Researcher: The target is a polyketide cyclase from Kribbella, possibly one domain of a longer protein: MTAHQTFTVRHVLEVPPAQVFWAFADPAAKAAWSLGPADWKPHYELDLRVGGHEIFSGGPPGGEVHTIEARYLDVVADERIIYAYDVRVDDTRAVAALATIQFTPTPPGTTITWTEQAAFLHDGDHSLFQRHLRNVVRSLARYLAPA
The starting binder, a nanobody numbered straight along its chain, is: QVQLVESGGGLVQAGGSLRLSCAASGRISDRDAMGWFRQAPGKEREIVGAIFGSLGKTYYADSVRGRVTISRDYAQNTVYLQMNSLKPEDTAVYYCAAIIVRKIPGSGATRVTWYWGQGTQVTVSS

In silico complex, binder last:
């Protein structure tokens, strides 16, 4: 059964749009705030440009391997990122999605609006997907917070 | 390949201070990040703090904010964690980590690799 959901997380960040965009563009930063537990030793590749790819593969030792492959469809510096991706768990595709991330100036900071449009390719409780997005945005906010 | 060696752990009284060091072998650039994680008995590994070279940004977990300071010596490839006002709940194995950024040859993509030290024990007695 295929189920579809659209949900949006909106959050005010305490830094200007260029600094928020940098957190997505800098590979070390992106890995630090956006990836799961670091002891998973994930494989990660980033090419933030239209037509570029982002690849994550990892999981708990001895457990299921999660693979996320994304292709960037739109990248406007300091303003917007759009990408399509899928999530596989042990080579079984579980999610196909479009992500739209907008950075709106709200001086002295930025409002990030992160919208996910997802197709879930199996039955189950899909509320974890929305909770994960909120946790990721919270992690980004903490990473960007002033010292 | 990057190897990380932690030092400076040990037994300390509550309220005391310790300075942990992590020396890296291999090339680490100013685009790379270094940081500290800890794992207490029966708990998941958690970040303590990190330093990112490209913006000089430091990041600290709420549980230690105001009590720890991360600094980096780029010439010595070493990161330090100064911990003050230590509490028994700070007892854990502390791990140094590096996030290493390398361009993939013949590609526009960048590969990110995590490296870990073997850890150093910090024990805070009451």
């Amino acid at each position: 059964m295929t189920a579809h959901q659209t949900f949006t997380v909106r959050h005010v960040l305490e830094v200007p749009p260029a600094q928020v965009f940098w957190a997505f563009a800098d590979p070390a930063a992106k890995a630090a705030w956006s990836l799961g537990p670091a002891d998973w030793k994930p494989h990660y590749e980033l090419d933030l440009r239209v037509g570029g790819h982002e690849i994550f593969s990892g999981g708990p030792p001895g457990g299921e391997v999660h693979t996320i492959e994304a292709r960037y469809l739109d990248v406007v510096a300091d303003e917007r990122i759009i990408y399509a991706y899928d999530v596989r768990v042990d080579d079984t595709r579980a999610v196909a999605a479009l992500a739209t991330i907008q950075f709106t100036p709200t001086p002295p900071g930025t409002t990030i609006t992160w919208t996910e449009q997802a197709a879930f390719l199996h039955d189950g409780d899909h509320s974890l997907f929305q909770r994960h997005l909120r946790n990721v945005v919270r992690s980004l906010a903490r990473y960007l917070a002033p010292a | 390949q990057v190897q990380l060696v932690e030092s400076g752990g040990g037994l300390v009284q509550a309220g005391g201070s310790l300075r942990l060091s992590c020396a890296a072998s291999g090339r680490i650039s100013d685009r790379d990040a270094m940081g500290w994680f800890r794992q207490a008995p029966g708990k998941e590994r958690e970040i303590v703090g990190a330093i990112f070279g490209s913006l000089g940004k430091t990041y600290y977990a709420d549980s230690v904010r105001g009590r720890v300071t991360i600094s980096r010596d780029y010439a010595q490839n070493t990161v330090y964690l100064q911990m003050n006002s230590l509490k028994p709940e700070d007892t854990a194995v502390y791990y140094c980590a590096a996030i290493i950024v390398r361009k993939i040859p013949g590609s526009g993509a960048t590969r990110v690799t995590w490296y870990w030290g073997q850890g150093t024990q910090v024990t805070v007695s009451s």
Where on the target does it sit?

Modeller: Bear in mind that everything here, poses and binding outcomes alike, comes out of a computer model; none of it is measured. In the starting pose, the binder covers a largely greasy patch. From the target's helices come Trp22, Pro27, a run of alanines (Ala28, Ala29, Ala31, Ala32) and, near the chain's end, Arg142, Tyr143 and Leu144. A strand adds His43, Tyr44, Glu45 and Leu46, and a loop adds Ala38 and Pro42. The binder meets this mostly with CDR2 and CDR3. Its Phe52 and Tyr59 reach the helices, while the backbones of its Thr110 and Val112 hydrogen-bond with those of Leu46 and Tyr44. Its Arg111 forms a salt bridge with Glu45.

Researcher: Does A33I + I99M, one substitution in CDR1 and one in CDR3, cost us anything in binding to the target?

Modeller: Yes, the mutant is predicted to bind worse, so the starting design remains the incumbent. Ala33 only grazes the target's Ala28, whereas Ile33 settles on Ala32. Met99 keeps Ile99's contacts with Ala28 and Ala32 and adds Ala31. Elsewhere, though, the binder's Tyr59 loses Arg142 and Tyr143, and its Val101 loses Pro27. The bigger side chains may gain their contacts at their neighbours' expense, but the pair can't be separated.

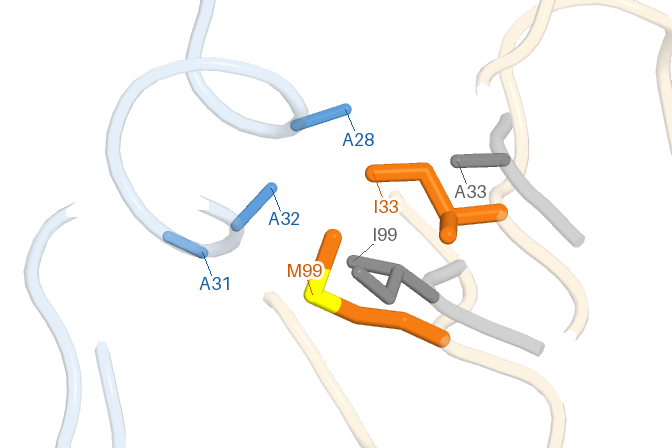
A33I + I99M near the target's Ala28, Ala31 and Ala32, with old side chains gray, new ones orange and target residues blue. In every panel, a dashed line is a polar contact in that particular model; the text goes by what most predictions agree on, which may be fewer bonds.

Researcher: Is binding better after G108N + A109H, both in CDR3, or not?

Modeller: Not better; the model ranks it worse, and the incumbent stays. Gly108 and Ala109 both skim the target's Leu46 and Asp47. Asn108 skims Asp47 and Arg49 instead, and His109 makes a fuller contact with Asp47. Further off, the binder's Trp116 trades Ala38 for Trp40. These shifts don't clearly explain the loss.

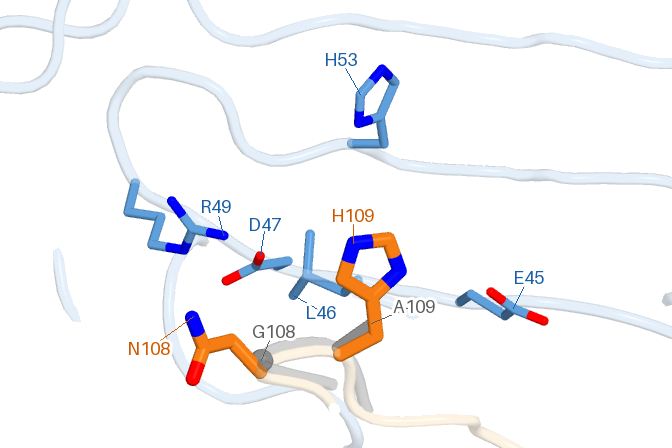
G108N + A109H beside the target's Glu45, Leu46, Asp47, Arg49 and His53.

Researcher: Hypothetically, would K57H, in CDR2, make this binder worse at binding the target or better?

Modeller: Better, by prediction, and the mutant becomes the incumbent. Lys57 rests on the target's Leu144. His57 lightly touches Gln19, Trp22 and Tyr143, while the binder's Phe52 picks up Trp22. A compact aromatic ring probably suits this mixed aromatic and polar corner better than a long charged chain. As the only substitution, it earns the credit.

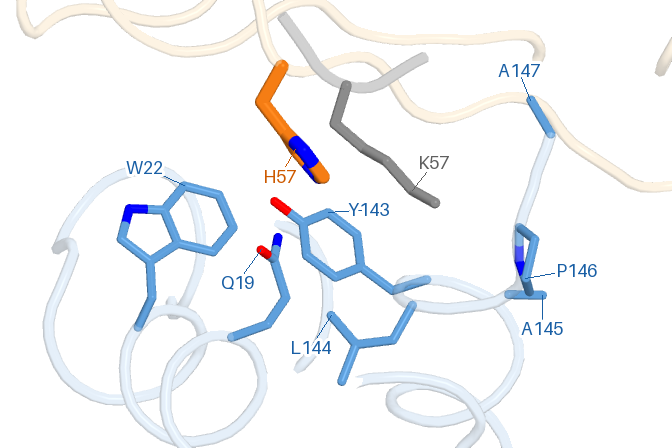
K57H with the target's Gln19, Trp22, Tyr143, Leu144, Ala145, Pro146 and Ala147.

Researcher: I'm worried G108L + V112F, both in CDR3, might wreck binding. Should I be?

Modeller: Yes, binding is predicted to be far worse, and the incumbent is kept. In it, Gly108 just grazes the target's Asp47. Val112 sits against Pro27, Ala31 and Tyr44, and its backbone hydrogen-bonds with Tyr44's. The model finds no trustworthy placement for the mutant, so its contacts can't be compared. Two larger side chains may simply be too bulky here, though the pair doesn't show which matters more.

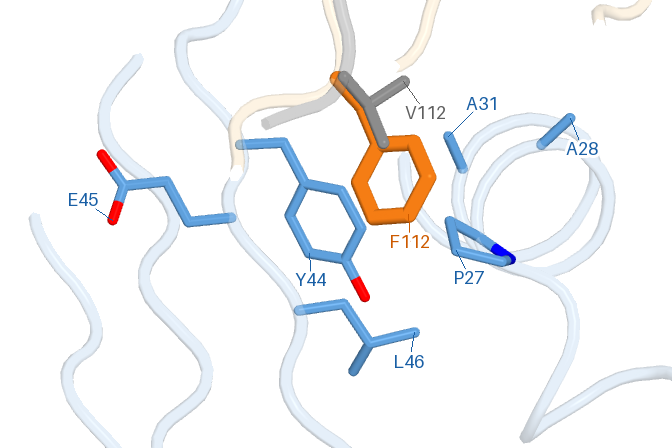
V112F laid onto the earlier design's pose, near the target's Pro27, Ala28, Ala31, Tyr44, Glu45 and Leu46.

Researcher: I'm planning to introduce V101A in CDR3. What happens to binding?

Modeller: Binding decreases in the prediction, so the substitution is not carried forward. Val101 lies against the target's Pro27 and Ala28; Ala101 merely skims Pro27. The binder's Phe52 also loses Trp22 and its Trp114 loses Ala32, although its Asp62 gains Arg142. The likely reason is size: alanine offers less greasy surface than valine.

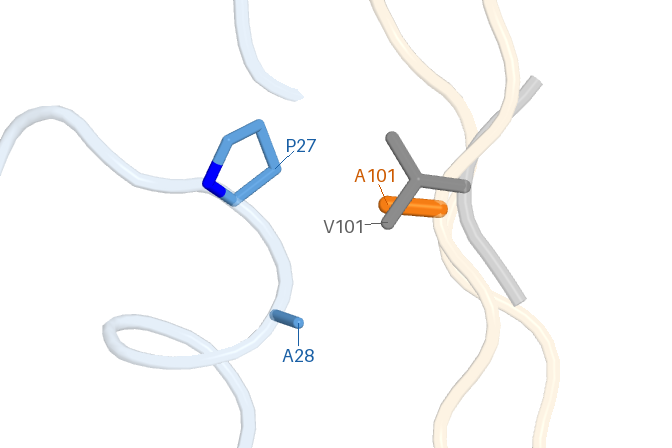
V101A with the target's Pro27 and Ala28.

Researcher: Does R111T + W114K, again in CDR3, cost us anything in binding to the target?

Modeller: Yes, a great deal: the mutant is predicted to be far worse, and the incumbent holds its place. There, Arg111 forms a salt bridge with the target's Glu45, and Trp114 covers Ala32 and Pro42. With both replaced, the model gives no dependable pose. Threonine lacks the positive charge that pairs with Glu45, and lysine lacks tryptophan's broad aromatic surface. Either loss could contribute; the pair can't say which dominates.

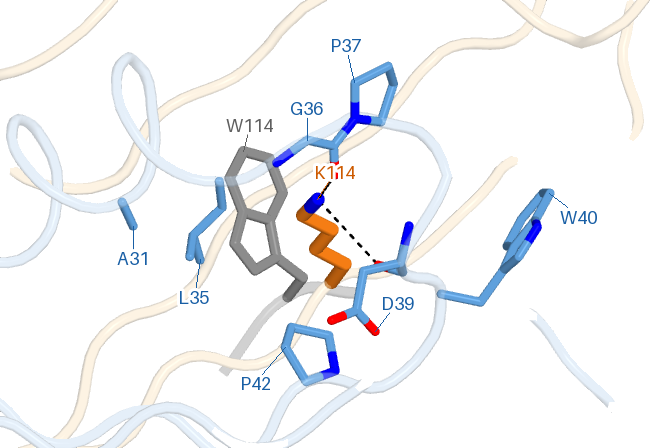
W114K near the target's Ala31, Leu35, Gly36, Pro37, Asp39, Trp40 and Pro42.

Researcher: Is binding better after L55M + T58I, both in CDR2, or not?

Modeller: Better, yes, as predicted, and this mutant is the new incumbent. Neither Leu55 nor Thr58 has a lasting contact beforehand. Met55 now lies against the target's Trp22, and Ile58 brushes Ala147, while the binder's Val112 gives up Ala31. Methionine's longer greasy chain plausibly helps it reach Trp22, but the two substitutions share the credit.

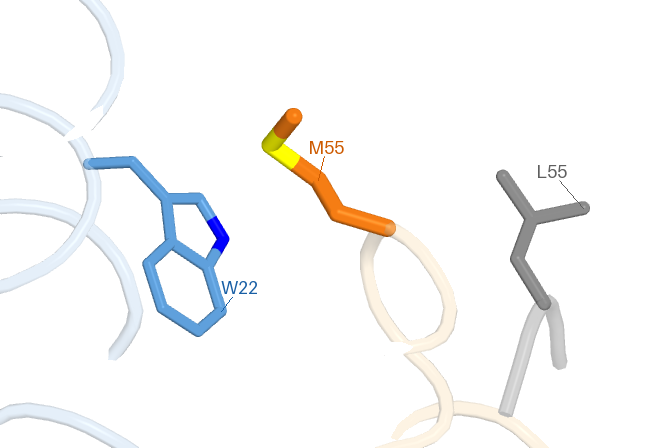
L55M beside the target's Trp22, with the old binder laid onto the new pose.

Researcher: Hypothetically, would V112L, in CDR3, make this binder worse at binding the target or better?

Modeller: Much worse, the model predicts, so the incumbent is unchanged. Leu112 keeps Val112's contacts with the target's Pro27 and Tyr44, along with the backbone hydrogen bond to Tyr44. What goes is elsewhere: the binder's Phe37 loses the target's Pro37, and its Val101 loses Ala28. Leucine's extra bulk may be poorly tolerated, but the contacts don't account for so large a drop.

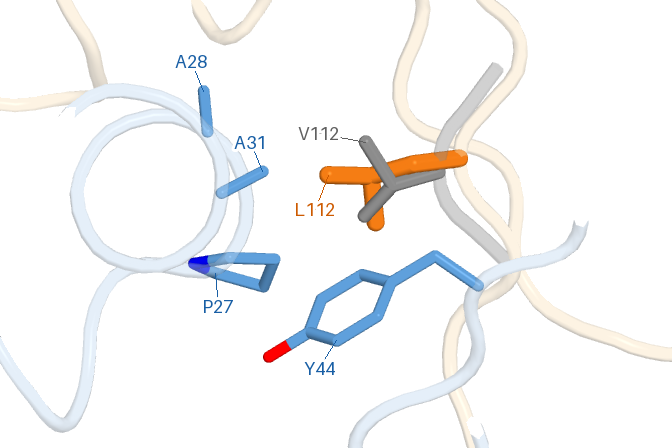
V112L with the target's Pro27, Ala28, Ala31 and Tyr44.

Researcher: I'm worried F52Y, in CDR2, might wreck binding. Should I be?

Modeller: Yes, binding is predicted to worsen, and the incumbent stands. Phe52 covers the target's Ala28, Ala29, Ala32 and Tyr143; Tyr52 keeps only Ala32 and Tyr143. The binder's Phe37 also loses Pro37, while its Trp116 gains Ala38. Tyrosine is still aromatic, so the likely problem is its added polar hydroxyl in an alanine-rich spot.

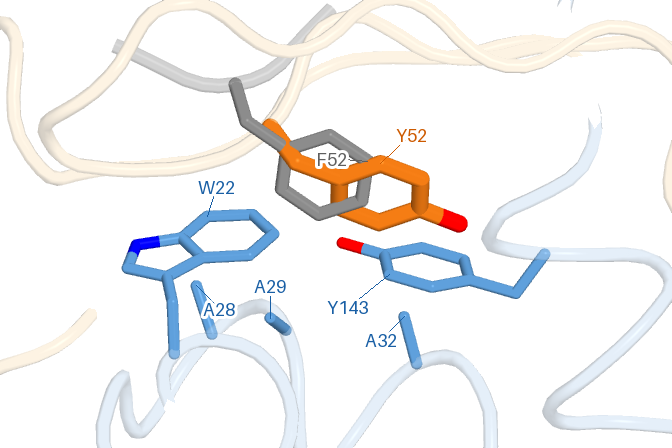
F52Y near the target's Trp22, Ala28, Ala29, Ala32 and Tyr143.

Researcher: I'm planning to introduce G56D + I100V, one in CDR2 and one in CDR3. What happens to binding?

Modeller: Binding increases, according to the model, and the mutant takes over as the incumbent. Neither position holds a steady contact with the target before or after. The neighbouring His57 gains a hydrogen bond to the target's Gln19, while the binder's Phe37 loses Pro37. That new bond may help, but the contacts leave the gain largely unexplained, and the pair can't be split.

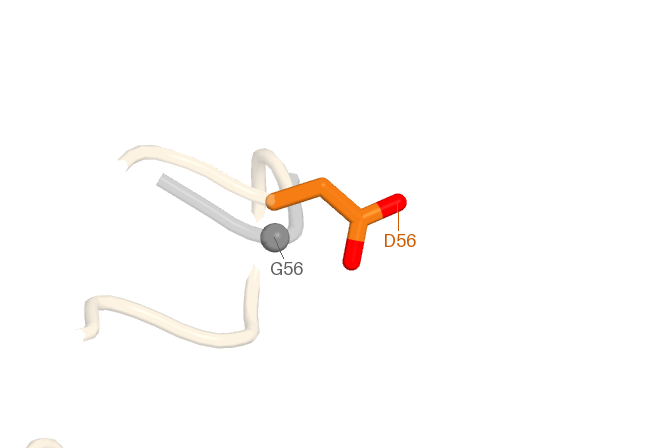
G56D in close-up, with no target residue near enough to be drawn.

Researcher: Does S54A + I104D, in CDR2 and CDR3, cost us anything in binding to the target?

Modeller: Yes, heavily: predicted binding is far worse, and neither substitution is kept. In the incumbent, Ser54 hydrogen-bonds to the target's Trp22 and Asp26, and Ile104 rests on Glu45. The mutant yields no reliable pose. Alanine has no hydroxyl for hydrogen bonding, and aspartate brings negative charge towards the already negative Glu45. Both are plausible causes, and they arrive together.

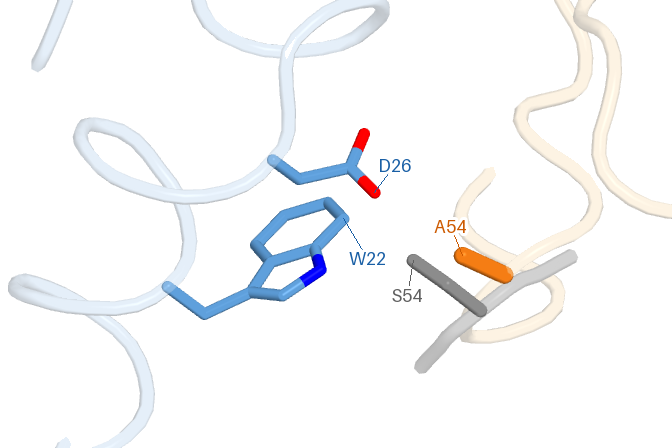
S54A with the target's Trp22 and Asp26.

Researcher: Is binding better after H57R + W114F, in CDR2 and CDR3, or not?

Modeller: Not better; it's predicted to be worse, and the incumbent remains. His57 hydrogen-bonds to the target's Gln19 and to Tyr143's backbone, and touches Trp22 and Leu144. Arg57 keeps Trp22 and the Tyr143 bond but loses the other two. Trp114 spans Ala31, Leu35, Ala38 and Pro42, where Phe114 holds only Ala31. The binder's Tyr60 loses Ala147 as well, though its Val112 gains Ala31. Phenylalanine's smaller surface probably matters, but arginine may too.

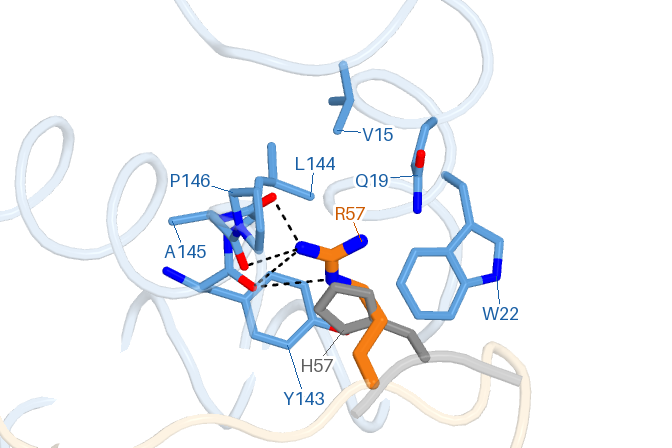
H57R near the target's Val15, Gln19, Trp22, Tyr143, Leu144, Ala145 and Pro146.

Researcher: Hypothetically, would H57Y + W114F make this binder worse at binding the target or better?

Modeller: Worse, in the model's estimate, so the incumbent keeps both His57 and Trp114. Tyr57 holds the target's Trp22, gains packing against Tyr143 and retains the hydrogen bond to its backbone, but loses Gln19 and Leu144. Phe114 keeps Ala31 and Pro42 and gives up Leu35 and Ala38. The binder's Arg65 also drops its hydrogen bond to Pro146's backbone. Again, the smaller ring at 114 is a likely contributor, not a proven one.

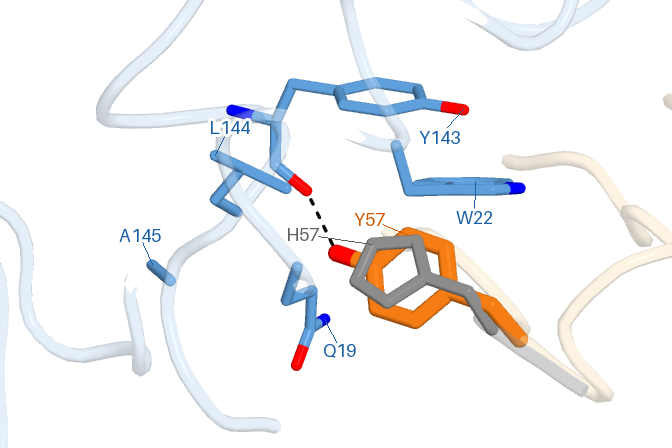
H57Y with the target's Gln19, Trp22, Tyr143, Leu144 and Ala145.

Researcher: I'm worried V112L, tried now on the updated incumbent, might wreck binding. Should I be?

Modeller: Yes, the prediction is again far worse, and Val112 stays. Leu112 still contacts the target's Pro27 and Tyr44 and still has the backbone hydrogen bond to Tyr44. The one listed loss is His57's hydrogen bond to Gln19. Leucine's bulk remains a reasonable suspicion, but the contacts don't show why the penalty is so large.

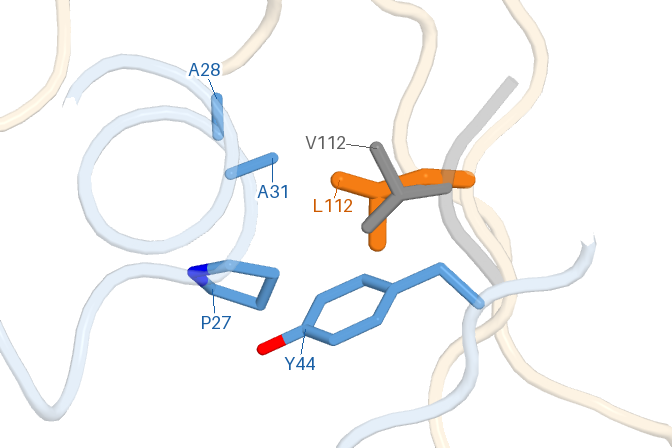
V112L on the updated incumbent, near the target's Pro27, Ala28, Ala31 and Tyr44.

Researcher: I'm planning to introduce F52P + R111Y, in CDR2 and CDR3. What happens to binding?

Modeller: Binding decreases sharply in the prediction, and the incumbent is retained. Phe52 covers the target's Trp22, Ala28, Ala29, Ala32 and Tyr143; Pro52 keeps just Trp22. Tyr111 holds Arg111's contact with His43 and adds Glu45. The binder's Ile99 gains Ala31 and its Ala109 gains Asp47, but its His57 loses Trp22. Proline's small, non-aromatic side chain is the likelier culprit, although R111Y can't be cleared.

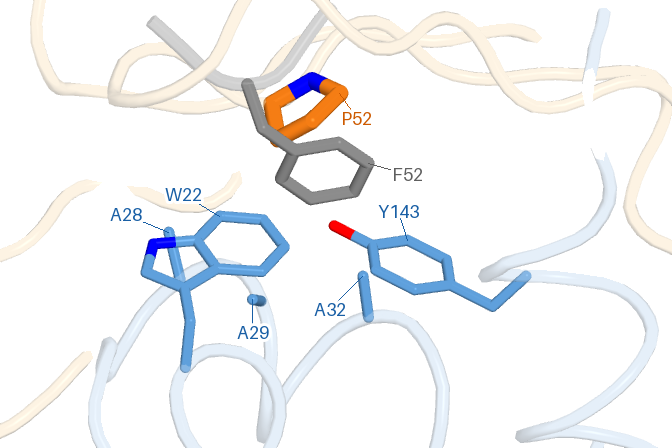
F52P beside the target's Trp22, Ala28, Ala29, Ala32 and Tyr143.

Researcher: Does G108A + T110I, both in CDR3, cost us anything in binding to the target?

Modeller: No cost; predicted binding holds about level, and the incumbent stays as it is. Ala108 still only grazes the target's Leu46 and Asp47, now with Arg49 too. Ile110 keeps Thr110's contact with Pro27 and the backbone hydrogen bond to Leu46. Since that bond belongs to the backbone, a changed side chain needn't disturb it.

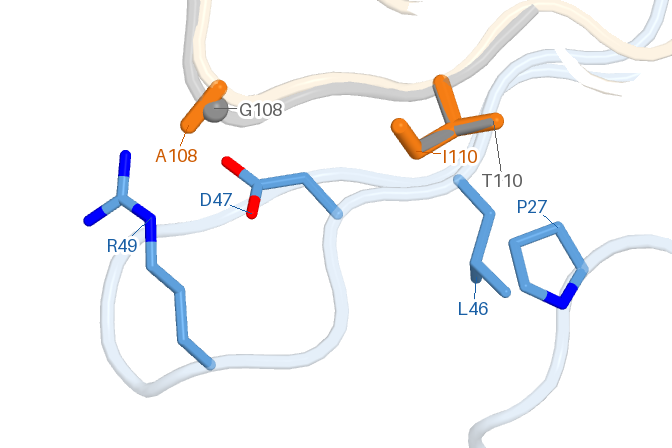
G108A + T110I with the target's Pro27, Leu46, Asp47 and Arg49.

Researcher: Which design is the overall best, then?

Modeller: The incumbent, which is the start plus K57H, L55M, T58I, G56D and I100V. It is predicted to bind far better than the start, with a confident pose: QVQLVESGGGLVQAGGSLRLSCAASGRISDRDAMGWFRQAPGKEREIVGAIFGSMDHIYYADSVRGRVTISRDYAQNTVYLQMNSLKPEDTAVYYCAAIVVRKIPGSGATRVTWYWGQGTQVTVSS

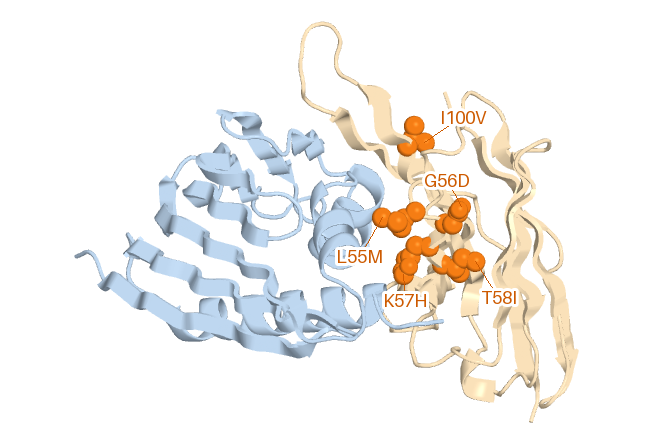
The whole final complex, target pale blue and binder pale orange, with side chains that differ from the start shown as orange spheres.

Researcher: What does this target want from a binder?

Modeller: The predictions favor a greasy, well-fitted surface with a few polar anchors. At 52, keep phenylalanine over the alanines and Trp22; a tyrosine there is predicted to weaken binding. At 101, valine is favored over the smaller alanine. At 112, keep valine: leucine fares far worse both times, for reasons the contacts don't reveal.

At 57, histidine is favored over lysine. Arginine and tyrosine look less promising, but each is tried only alongside W114F. At 114, a broad tryptophan is the safer choice, since every mutant lacking it ranks worse, though never as a lone substitution. Methionine at 55 offers contact with Trp22, with its share of the gain unsettled.

Ser54's hydrogen bonds, Ile104's greasy contact and a positive charge at 111 near Glu45 also look worth keeping, on evidence from paired substitutions only. Positions 108 and 110 seem to tolerate the small change to alanine and isoleucine together, but bulkier or more polar side chains around 108 and 109 appear only in mutants that rank worse. Above all, the predictions advise against trimming the greasy contacts, adding bulk at 112, or bringing negative charge towards Glu45.